# Reading an antibody interface on a tetratricopeptide repeat protein

A tryptophan on a helix is the landmark of this site, which also offers leucines and charged side chains. The target is a bacterial tetratricopeptide repeat protein, and the binder is an antibody Fv. All structures and binding effects here are computed predictions, not laboratory measurements.

Target: MNLDQFQASLDGDQPPEDFASALLVLWYEAKGQWERAHQIAQSMSDPEGAILHAFLHRVEGDLSNAGYWYRRAGQAPFEGSLQQERETLLQRFL

Starting binder: VH: QVQLVQSGGEVKKPGASVKVSCKASGYTRTGYTLSWVRQAPGQGLEWMGWIKFYSGKTNYEQKFQGRVTMTTDTSTGTAYMELRSLTSDDTAVYYCARYVVSDDSSSTNDLKEVWGQGTTVTVSS VL: DIQLTQSPDSLAVSLGERATINCKSSQSLDDDDDGYYILAWYQQKPGQPPKLLIYWNDKRASGVPDRFSGSGSGTDFTLTISSLQAEDVAVYYCQQEGRKTSTFGGGTKVDIK

This is the structural model for those sequences.
């Protein structure tokens, strides 16, 4: 699956059945279902869970929690827009 | 461009309550953690608490625990801060603020914080 | 509770010279047990709301000139204005933002000498 196919999947009411947890986080976030994306990220192993968790806190504008999860992932905070981070995460997990 | 517009100034007596509103112009799906900060005349900034706009989850500074209630109305895009049992020490300008994080692919990491214009609350006998 | 102590209380600096403002935390901000991760710096001019200058210790907010920089870690943080301009006359505040709560420093007034 590529980025264009991911974007097309957002027209549906359900995520593709074969999405792993990381893609489900990104899919639900893109659909505006933050709480569901957050619950999935909480169940994931680090560092993947932590980096997706950090992104979700950036989305909600909670920069202290975002910073905590970036540190837990062993990464510096992402430098760029939320869309740039989303695309980077998609490239990593697609 | 996002702006935060607050309700007008109020004069209150000791023991009363005040409820300040903060309405965002221009809706966004992002940057919805809202902070309340006050500043007494001639004094520094004092953080009161934050609210997650959509979930309603809050955290308050210990000094205000039990006297403050922060709420939101998602249908109108408005946040509220109510402070009860007012004393003259509560005379201040009350601000709401939120981070705005860029959500387009053409931007660098352009974070800013948007502040409301402030609401003056005067508590006098 | 984390307390922030700013020094000096006031500072006079000649135009074009360096201004340095310090913020000291009562606890390390590197320890994330309580979620204290962000140090921010604000500028406030009379009759105006504060303006964010620096977040995440050293990141400039949108539209903030390059002459403003933040540095430090642990308990000791610094705001530097590399070449003071007339429009930089203001009160400056540090703020720590934890995962749950936040506090401000007492402020530092910067004037032209």
């Amino acid at each position: 699956m590529n980025l264009d196919q991911f974007q097309a999947s957002l027209d549906g009411d359900q995520p593709p059945e074969d999405f792993a947890s990381a893609l489900l986080v990104l899919w639900y976030e893109a659909k505006g279902q933050w709480e569901r994306a957050h619950q999935i990220a909480q169940s994931m192993s680090d560092p993947e869970g932590a980096i997706l968790h950090a992104f979700l806190h950036r989305v909600e504008g909670d920069l202290s929690n975002a910073g905590y999860w970036y540190r837990r992932a062993g990464q510096a905070p992402f430098e760029g827009s939320l869309q740039q981070e989303r695309e980077t995460l998609l490239q990593r997990f697609l | 461009q996002v702006q935060l517009v607050q309700s007008g100034g109020e004069v209150k007596k000791p023991g009363a309550s005040v409820k300040v509103s903060c309405k965002a112009s221009g809706y966004t799906r992002t940057g919805y953690t809202l902070s309340w900060v006050r500043q007494a005349p001639g004094q520094g900034l004092e953080w009161m608490g934050w609210i997650k706009f959509y979930s309603g989850k809050t955290n308050y500074e210990q000094k205000f625990q039990g006297r403050v209630t922060m709420t939101t109305d998602t249908s109108t895009g408005t946040a509220y801060m109510e402070l009860r049992s007012l004393t003259s020490d509560d005379t201040a300008v009350y601000y709401c603020a939120r981070y705005v994080v860029s959500d387009d692919s053409s931007s660098t990491n352009d974070l800013k914080e948007v502040w409301g214009q402030g609401t003056t609350v005067t508590v006098s006998s | 509770d984390i307390q922030l102590t700013q020094s000096p209380d006031s500072l006079a600096v000649s135009l074009g010279e360096r201004a340095t403002i310090n913020c000291k935390s009562s606890q390390s901000l590197d320890d994330d047990d309580d979620g204290y991760y962000i140090l921010a710096w604000y500028q406030q001019k009379p009759g105006q709301p504060p303006k964010l200058l620096i977040y995440w210790n050293d990141k400039r907010a949108s539209g903030v000139p390059d002459r403003f920089s933040g540095s430090g870690s642990g308990t000791d943080f610094t705001l530097t204005i590399s070449s003071l301009q007339a429009e930089d006359v203001a009160v400056y505040y540090c703020q720590q933002e934890g995962r749950k709560t936040s506090t401000f420093g007492g402020g530092t007034k910067v004037d032209i000498k």

Binder residues are marked heavy or light and numbered sequentially along each chain.

## The helical face and its rim

Problem: Is light R99M likely to make the binder stickier toward the target?

Solution: No, predicted binding is unchanged. In CDR-L3, arginine hydrogen-bonds to target N65 and rests against N65 and Y68. Methionine loses the bond but keeps the packing and adds target S64, which may compensate. The starting design stays.

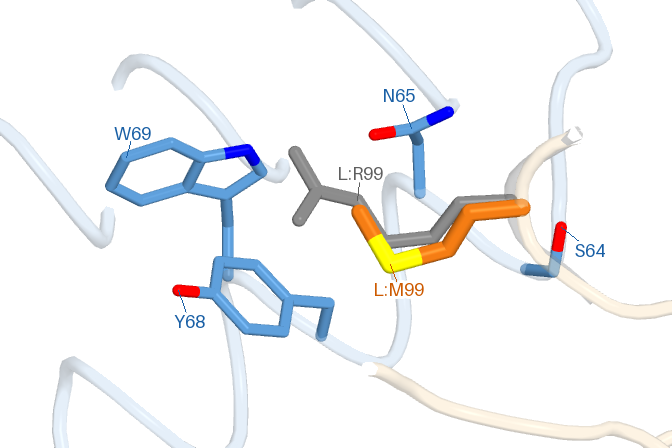
Light R99M near target S64, N65 and Y68, with the old side chain gray, the new one orange and target residues blue. Each close-up shows one of several predicted models, with close polar atoms joined by dashes; only those that persist from model to model count as bonds in the text.

Problem: How do heavy V101T and light D31N rate as a modification?

Solution: Neutral, the prediction suggests. In CDR-H3, threonine resembles valine in shape and still meets target L82. The CDR-L1 asparagine engages target R71 more closely, adding a backbone hydrogen bond, but the pair brings no net gain and is dropped.

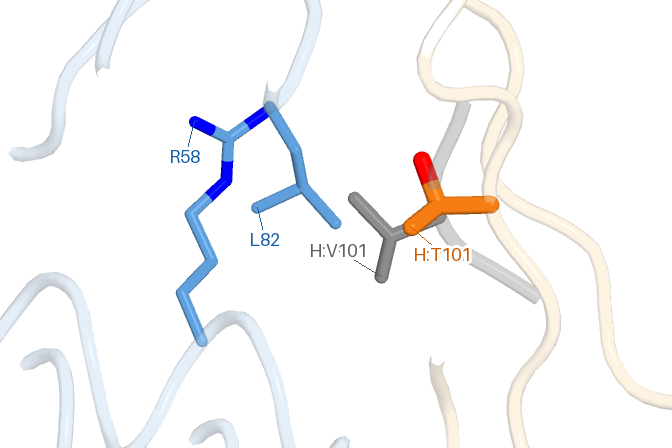
Heavy V101T with target R58 and L82.

Problem: Does the light D30H mutant bind less well than the best design so far?

Solution: No, it is predicted to bind just as well. This CDR-L1 position loses its backbone hydrogen bond to target R71, while heavy D110 picks up target S81, perhaps an even trade. Aspartate stays.

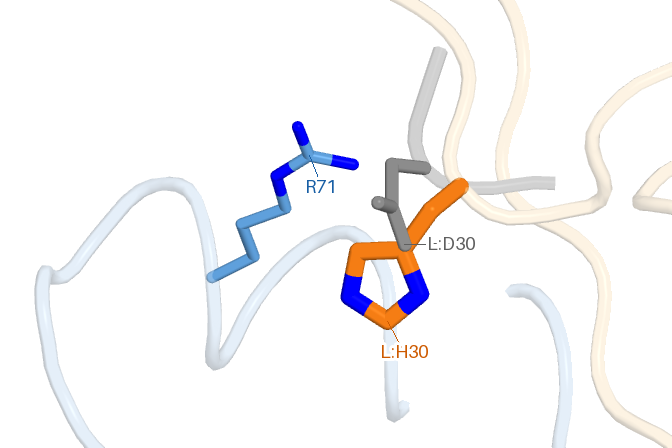
Light D30H with target R71.

## Around the acidic patch

Problem: What happens to binding if we go with heavy R29Y and heavy K52L?

Solution: Predicted binding gets far weaker, and both edits are discarded. Heavy R29 in CDR-H1 forms a salt bridge with target E29, and heavy K52 in CDR-H2 bridges to target E60 and D62. Removing those positive charges plausibly explains the loss, but the mutant cannot be placed reliably, and neither edit can be blamed alone.

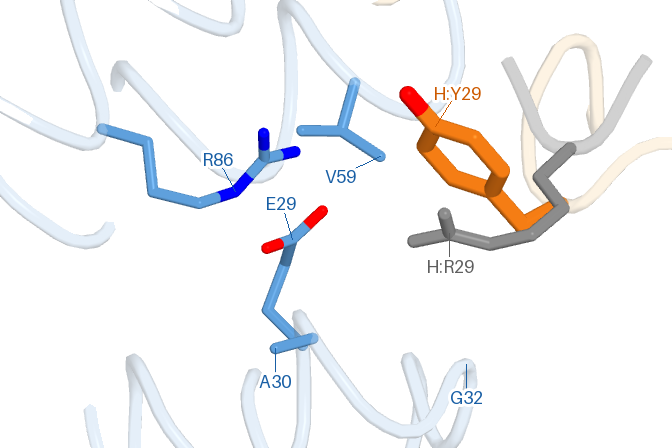
Heavy R29Y with target E29, V59 and R86.

Problem: Does heavy Y99D bind more tightly or more loosely than the best design so far?

Solution: Neither; its modelled binding is similar. The CDR-H3 tyrosine leans on target L63, which aspartate only grazes, and CDR-H1 also loses contact with target V59 and L82. Light Y55 now meets target L63, possibly filling in. The edit is set aside.

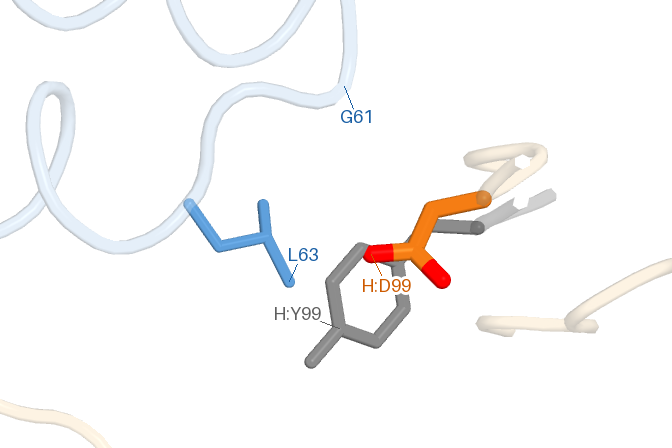
Heavy Y99D with target G61 and L63.

Problem: Does heavy G31S sacrifice binding strength?

Solution: No, predicted strength improves, and the edit is carried forward. The CDR-H1 glycine makes a backbone hydrogen bond with target V59, whereas serine lies against the landmark tryptophan, W34. Heavy Y54 gains target E35, heavy Y99 gains target G61, and light D33 bonds to target R71, while heavy T30 and Y32 give up contacts. The benefit may come from this wider reseating as much as from the small side chain.

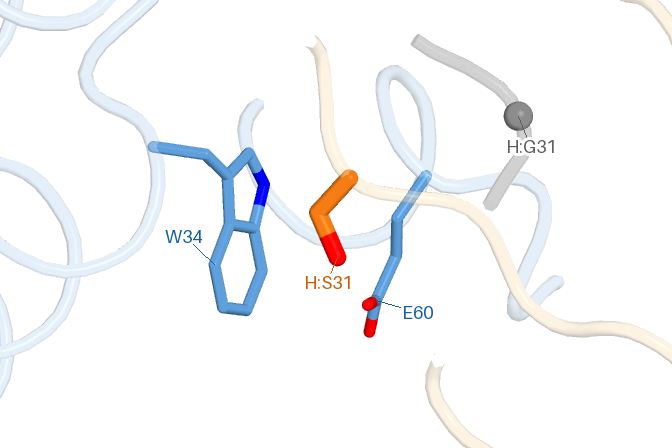
Heavy G31S with target W34 and E60, the old binder laid onto the new pose.

## The target's long loop and neighbouring helices

Problem: Is heavy D110Y likely to make the binder stickier?

Solution: Yes, it is predicted to be stickier, and the edit is kept. The CDR-H3 aspartate has no lasting partner, while tyrosine lies across target E79 and G80. Its ring probably covers more surface, and removing a negative charge near E79 may also help. At target R71, packing by light Y36 appears and the light D33 bond disappears.

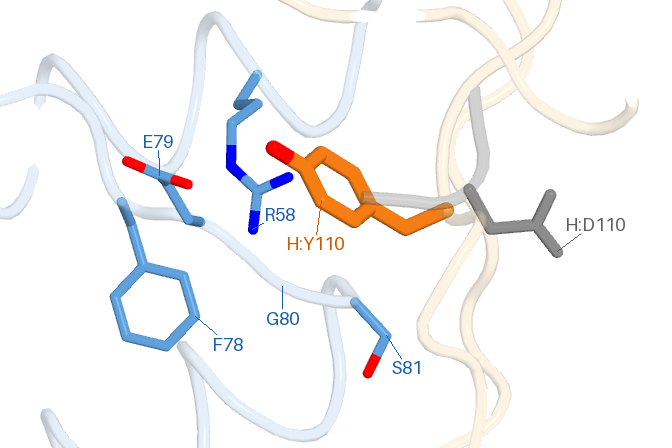
Heavy D110Y with target E79, G80 and S81.

Problem: How would you rate light Y36I together with light W56Y?

Solution: Most likely neutral, as computed. In CDR-L1, isoleucine retains contact with target G67, Y68 and R71, and bonds to S64 through its backbone. In CDR-L2, tyrosine preserves tryptophan's contacts with target L63 and P77. That retained packing may explain why losing light-chain backbone bonds to target R71 and N65 costs little. Neither edit is kept.

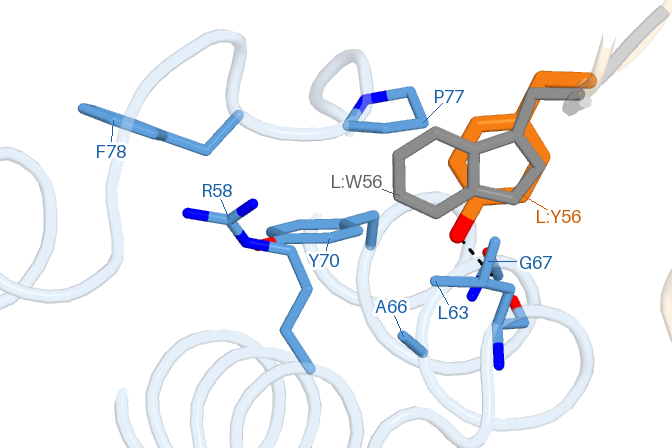
Light W56Y with target L63, G67 and P77.

Problem: Does light Y37R bind less well than the best design so far?

Solution: No, it is expected to bind equally well. Neither side chain at this CDR-L1 position holds the target steadily, so the new charge seems to lack a partner. Light R99 loses a backbone bond to target N65 without evident cost. Tyrosine stays.

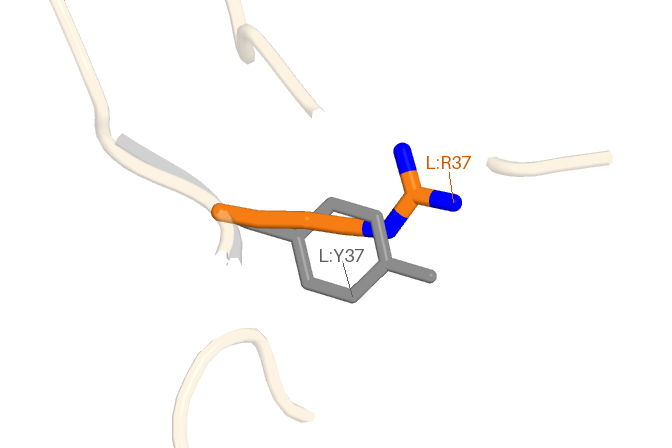
Light Y37R, with no target residue near enough to draw.

Problem: What happens to binding with heavy D104V?

Solution: Nothing really; the prediction is roughly unchanged. This CDR-H3 position bonds to target S81 through its backbone, which valine supplies as readily as aspartate. The edit is dropped.

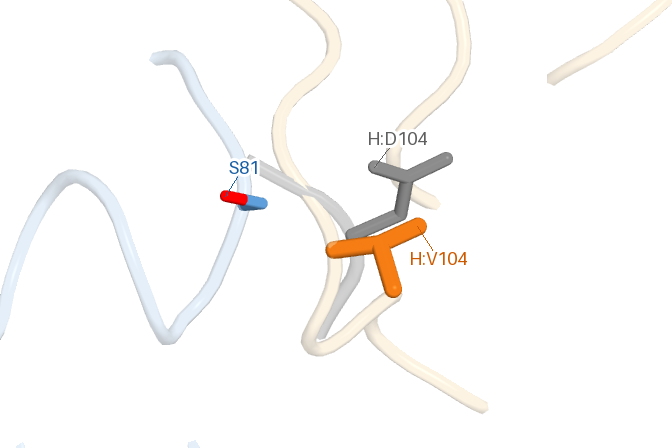
Heavy D104V with target S81.

Problem: With heavy D103T and light Y36E, is binding tighter or looser than in the best design so far?

Solution: Far looser in the prediction, so both are discarded. Heavy D103 in CDR-H3 forms a salt bridge with target R86, touches L82 and bonds to the Q83 backbone; threonine only brushes this region. Light Y36 covers target S64, G67, Y68 and R71, a surface glutamate hardly engages.

Either loss could matter, and this mutant cannot separate them. Backbone bonds to target R71 and N65 also vanish, but the neutral light Y36I/W56Y mutant loses the same ones, making them a weaker explanation.

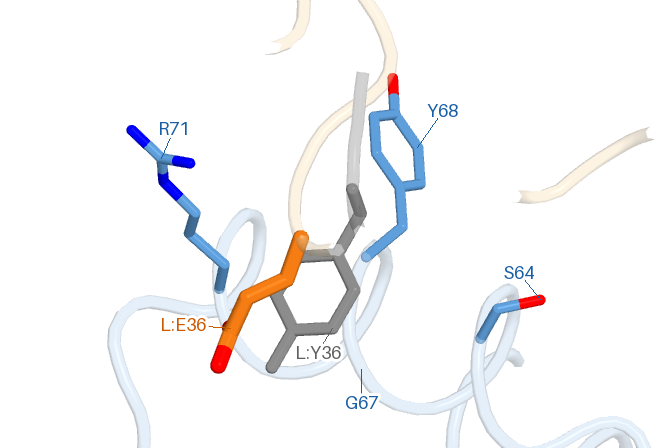
Light Y36E with target S64, G67, Y68 and R71.

## CDR-H1 and the light-chain loops

Problem: Does heavy T30S sacrifice binding strength?

Solution: No, computed strength is preserved. The CDR-H1 threonine skims target V59, while serine reaches target W34. Light Y36 meanwhile loses target R71, perhaps cancelling any gain. Threonine stays.

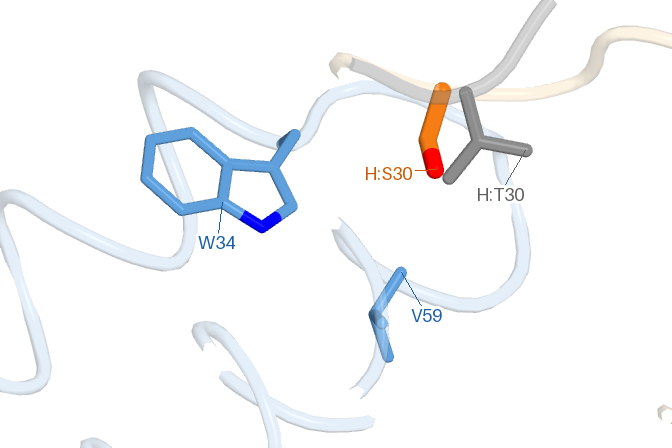
Heavy T30S with target W34 and V59.

Problem: Are heavy T33K and light G35D likely to make the binder stickier?

Solution: Yes, predicted binding improves, and both are carried forward. The CDR-H1 lysine keeps the backbone bond with target E60 and adds a salt bridge to D62. Nearby, heavy S31 gains a hydrogen bond to target E60, and heavy K52 settles against target D62. In CDR-L1, aspartate keeps glycine's backbone bond to target R71, while other light-chain bonds come and go. The new charge pairing is an appealing explanation, but neither edit is tested alone.

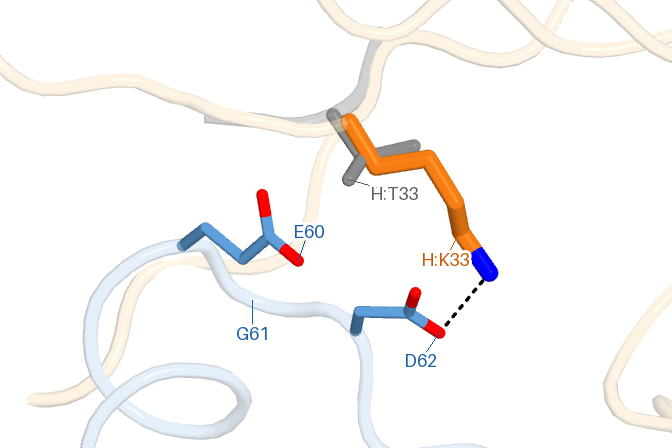
Heavy T33K with target E60, G61 and D62.

Problem: How does light I38Q rate as a modification?

Solution: Neutral, going by the prediction. The CDR-L1 isoleucine sits against target L63 and S64, which glutamine scarcely reaches. New contacts from light Y55 and W56 to target L63 may make up the difference. Isoleucine stays.

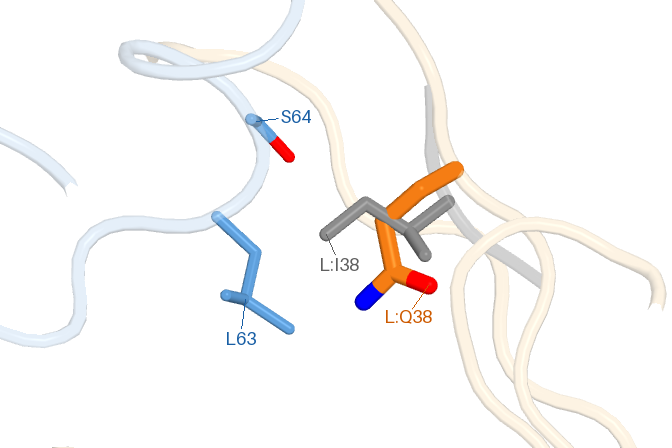
Light I38Q with target L63 and S64.

Problem: Does light E97D bind less well than the best design so far?

Solution: No, modelled binding holds level. Both acids only graze target S64 from CDR-L3, so shortening the side chain probably disturbs little. The edit is not kept.

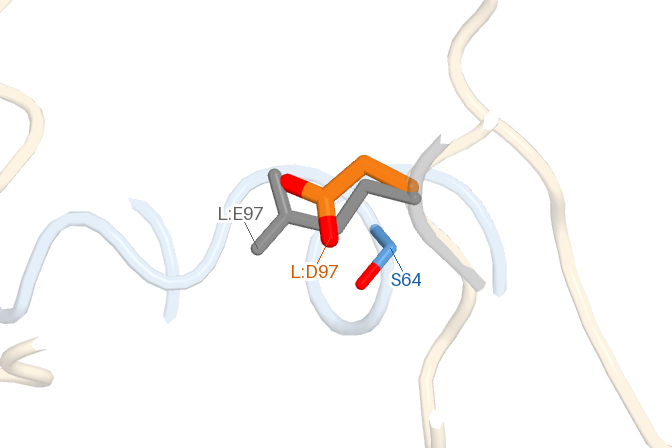
Light E97D with target S64.

Problem: What happens to binding if we go with light D33T?

Solution: It is predicted to stay about the same. Threonine retains this CDR-L1 position's backbone bond to target R71, suggesting that the negative charge is dispensable here. Aspartate stays.

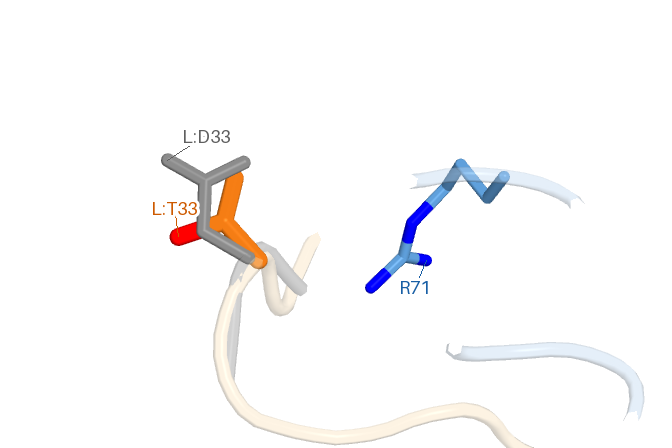
Light D33T with target R71.

## The whole interface

The best design overall carries heavy G31S, T33K and D110Y with light G35D. It is predicted to bind far better than the start, and its interface is modelled with confidence.

Final binder: VH: QVQLVQSGGEVKKPGASVKVSCKASGYTRTSYKLSWVRQAPGQGLEWMGWIKFYSGKTNYEQKFQGRVTMTTDTSTGTAYMELRSLTSDDTAVYYCARYVVSDDSSSTNYLKEVWGQGTTVTVSS VL: DIQLTQSPDSLAVSLGERATINCKSSQSLDDDDDDYYILAWYQQKPGQPPKLLIYWNDKRASGVPDRFSGSGSGTDFTLTISSLQAEDVAVYYCQQEGRKTSTFGGGTKVDIK

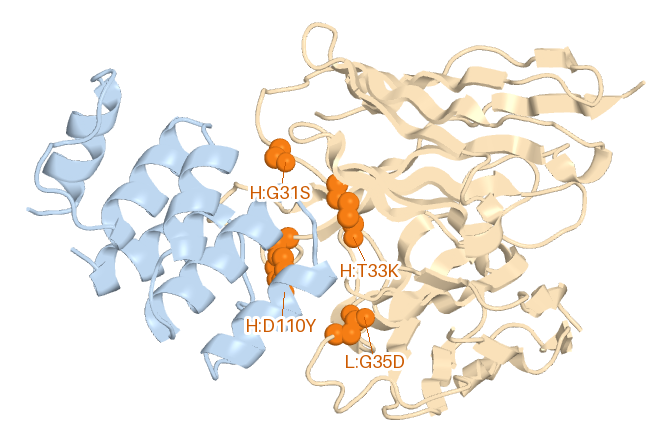
The final complex, with the target pale blue, the binder pale orange and side chains that differ from the start as orange spheres.

The predictions favor a binder with lysines at heavy 33 and 52, facing target E60 and D62, and an aspartate at heavy 103, facing target R86, although each is tested only alongside another edit. The clearest individual preferences are serine at heavy 31, against target W34, and tyrosine at heavy 110, across target E79 and G80.

On the helical face, they accept tyrosine or isoleucine at light 36 and either tryptophan or tyrosine at light 56. Positions that bond through their backbone, such as heavy 104 and light 33, tolerate the replacements tried. What they advise against is stripping the positive charges from heavy 29 and 52 together, or removing the heavy 103 acid while placing an acid at light 36.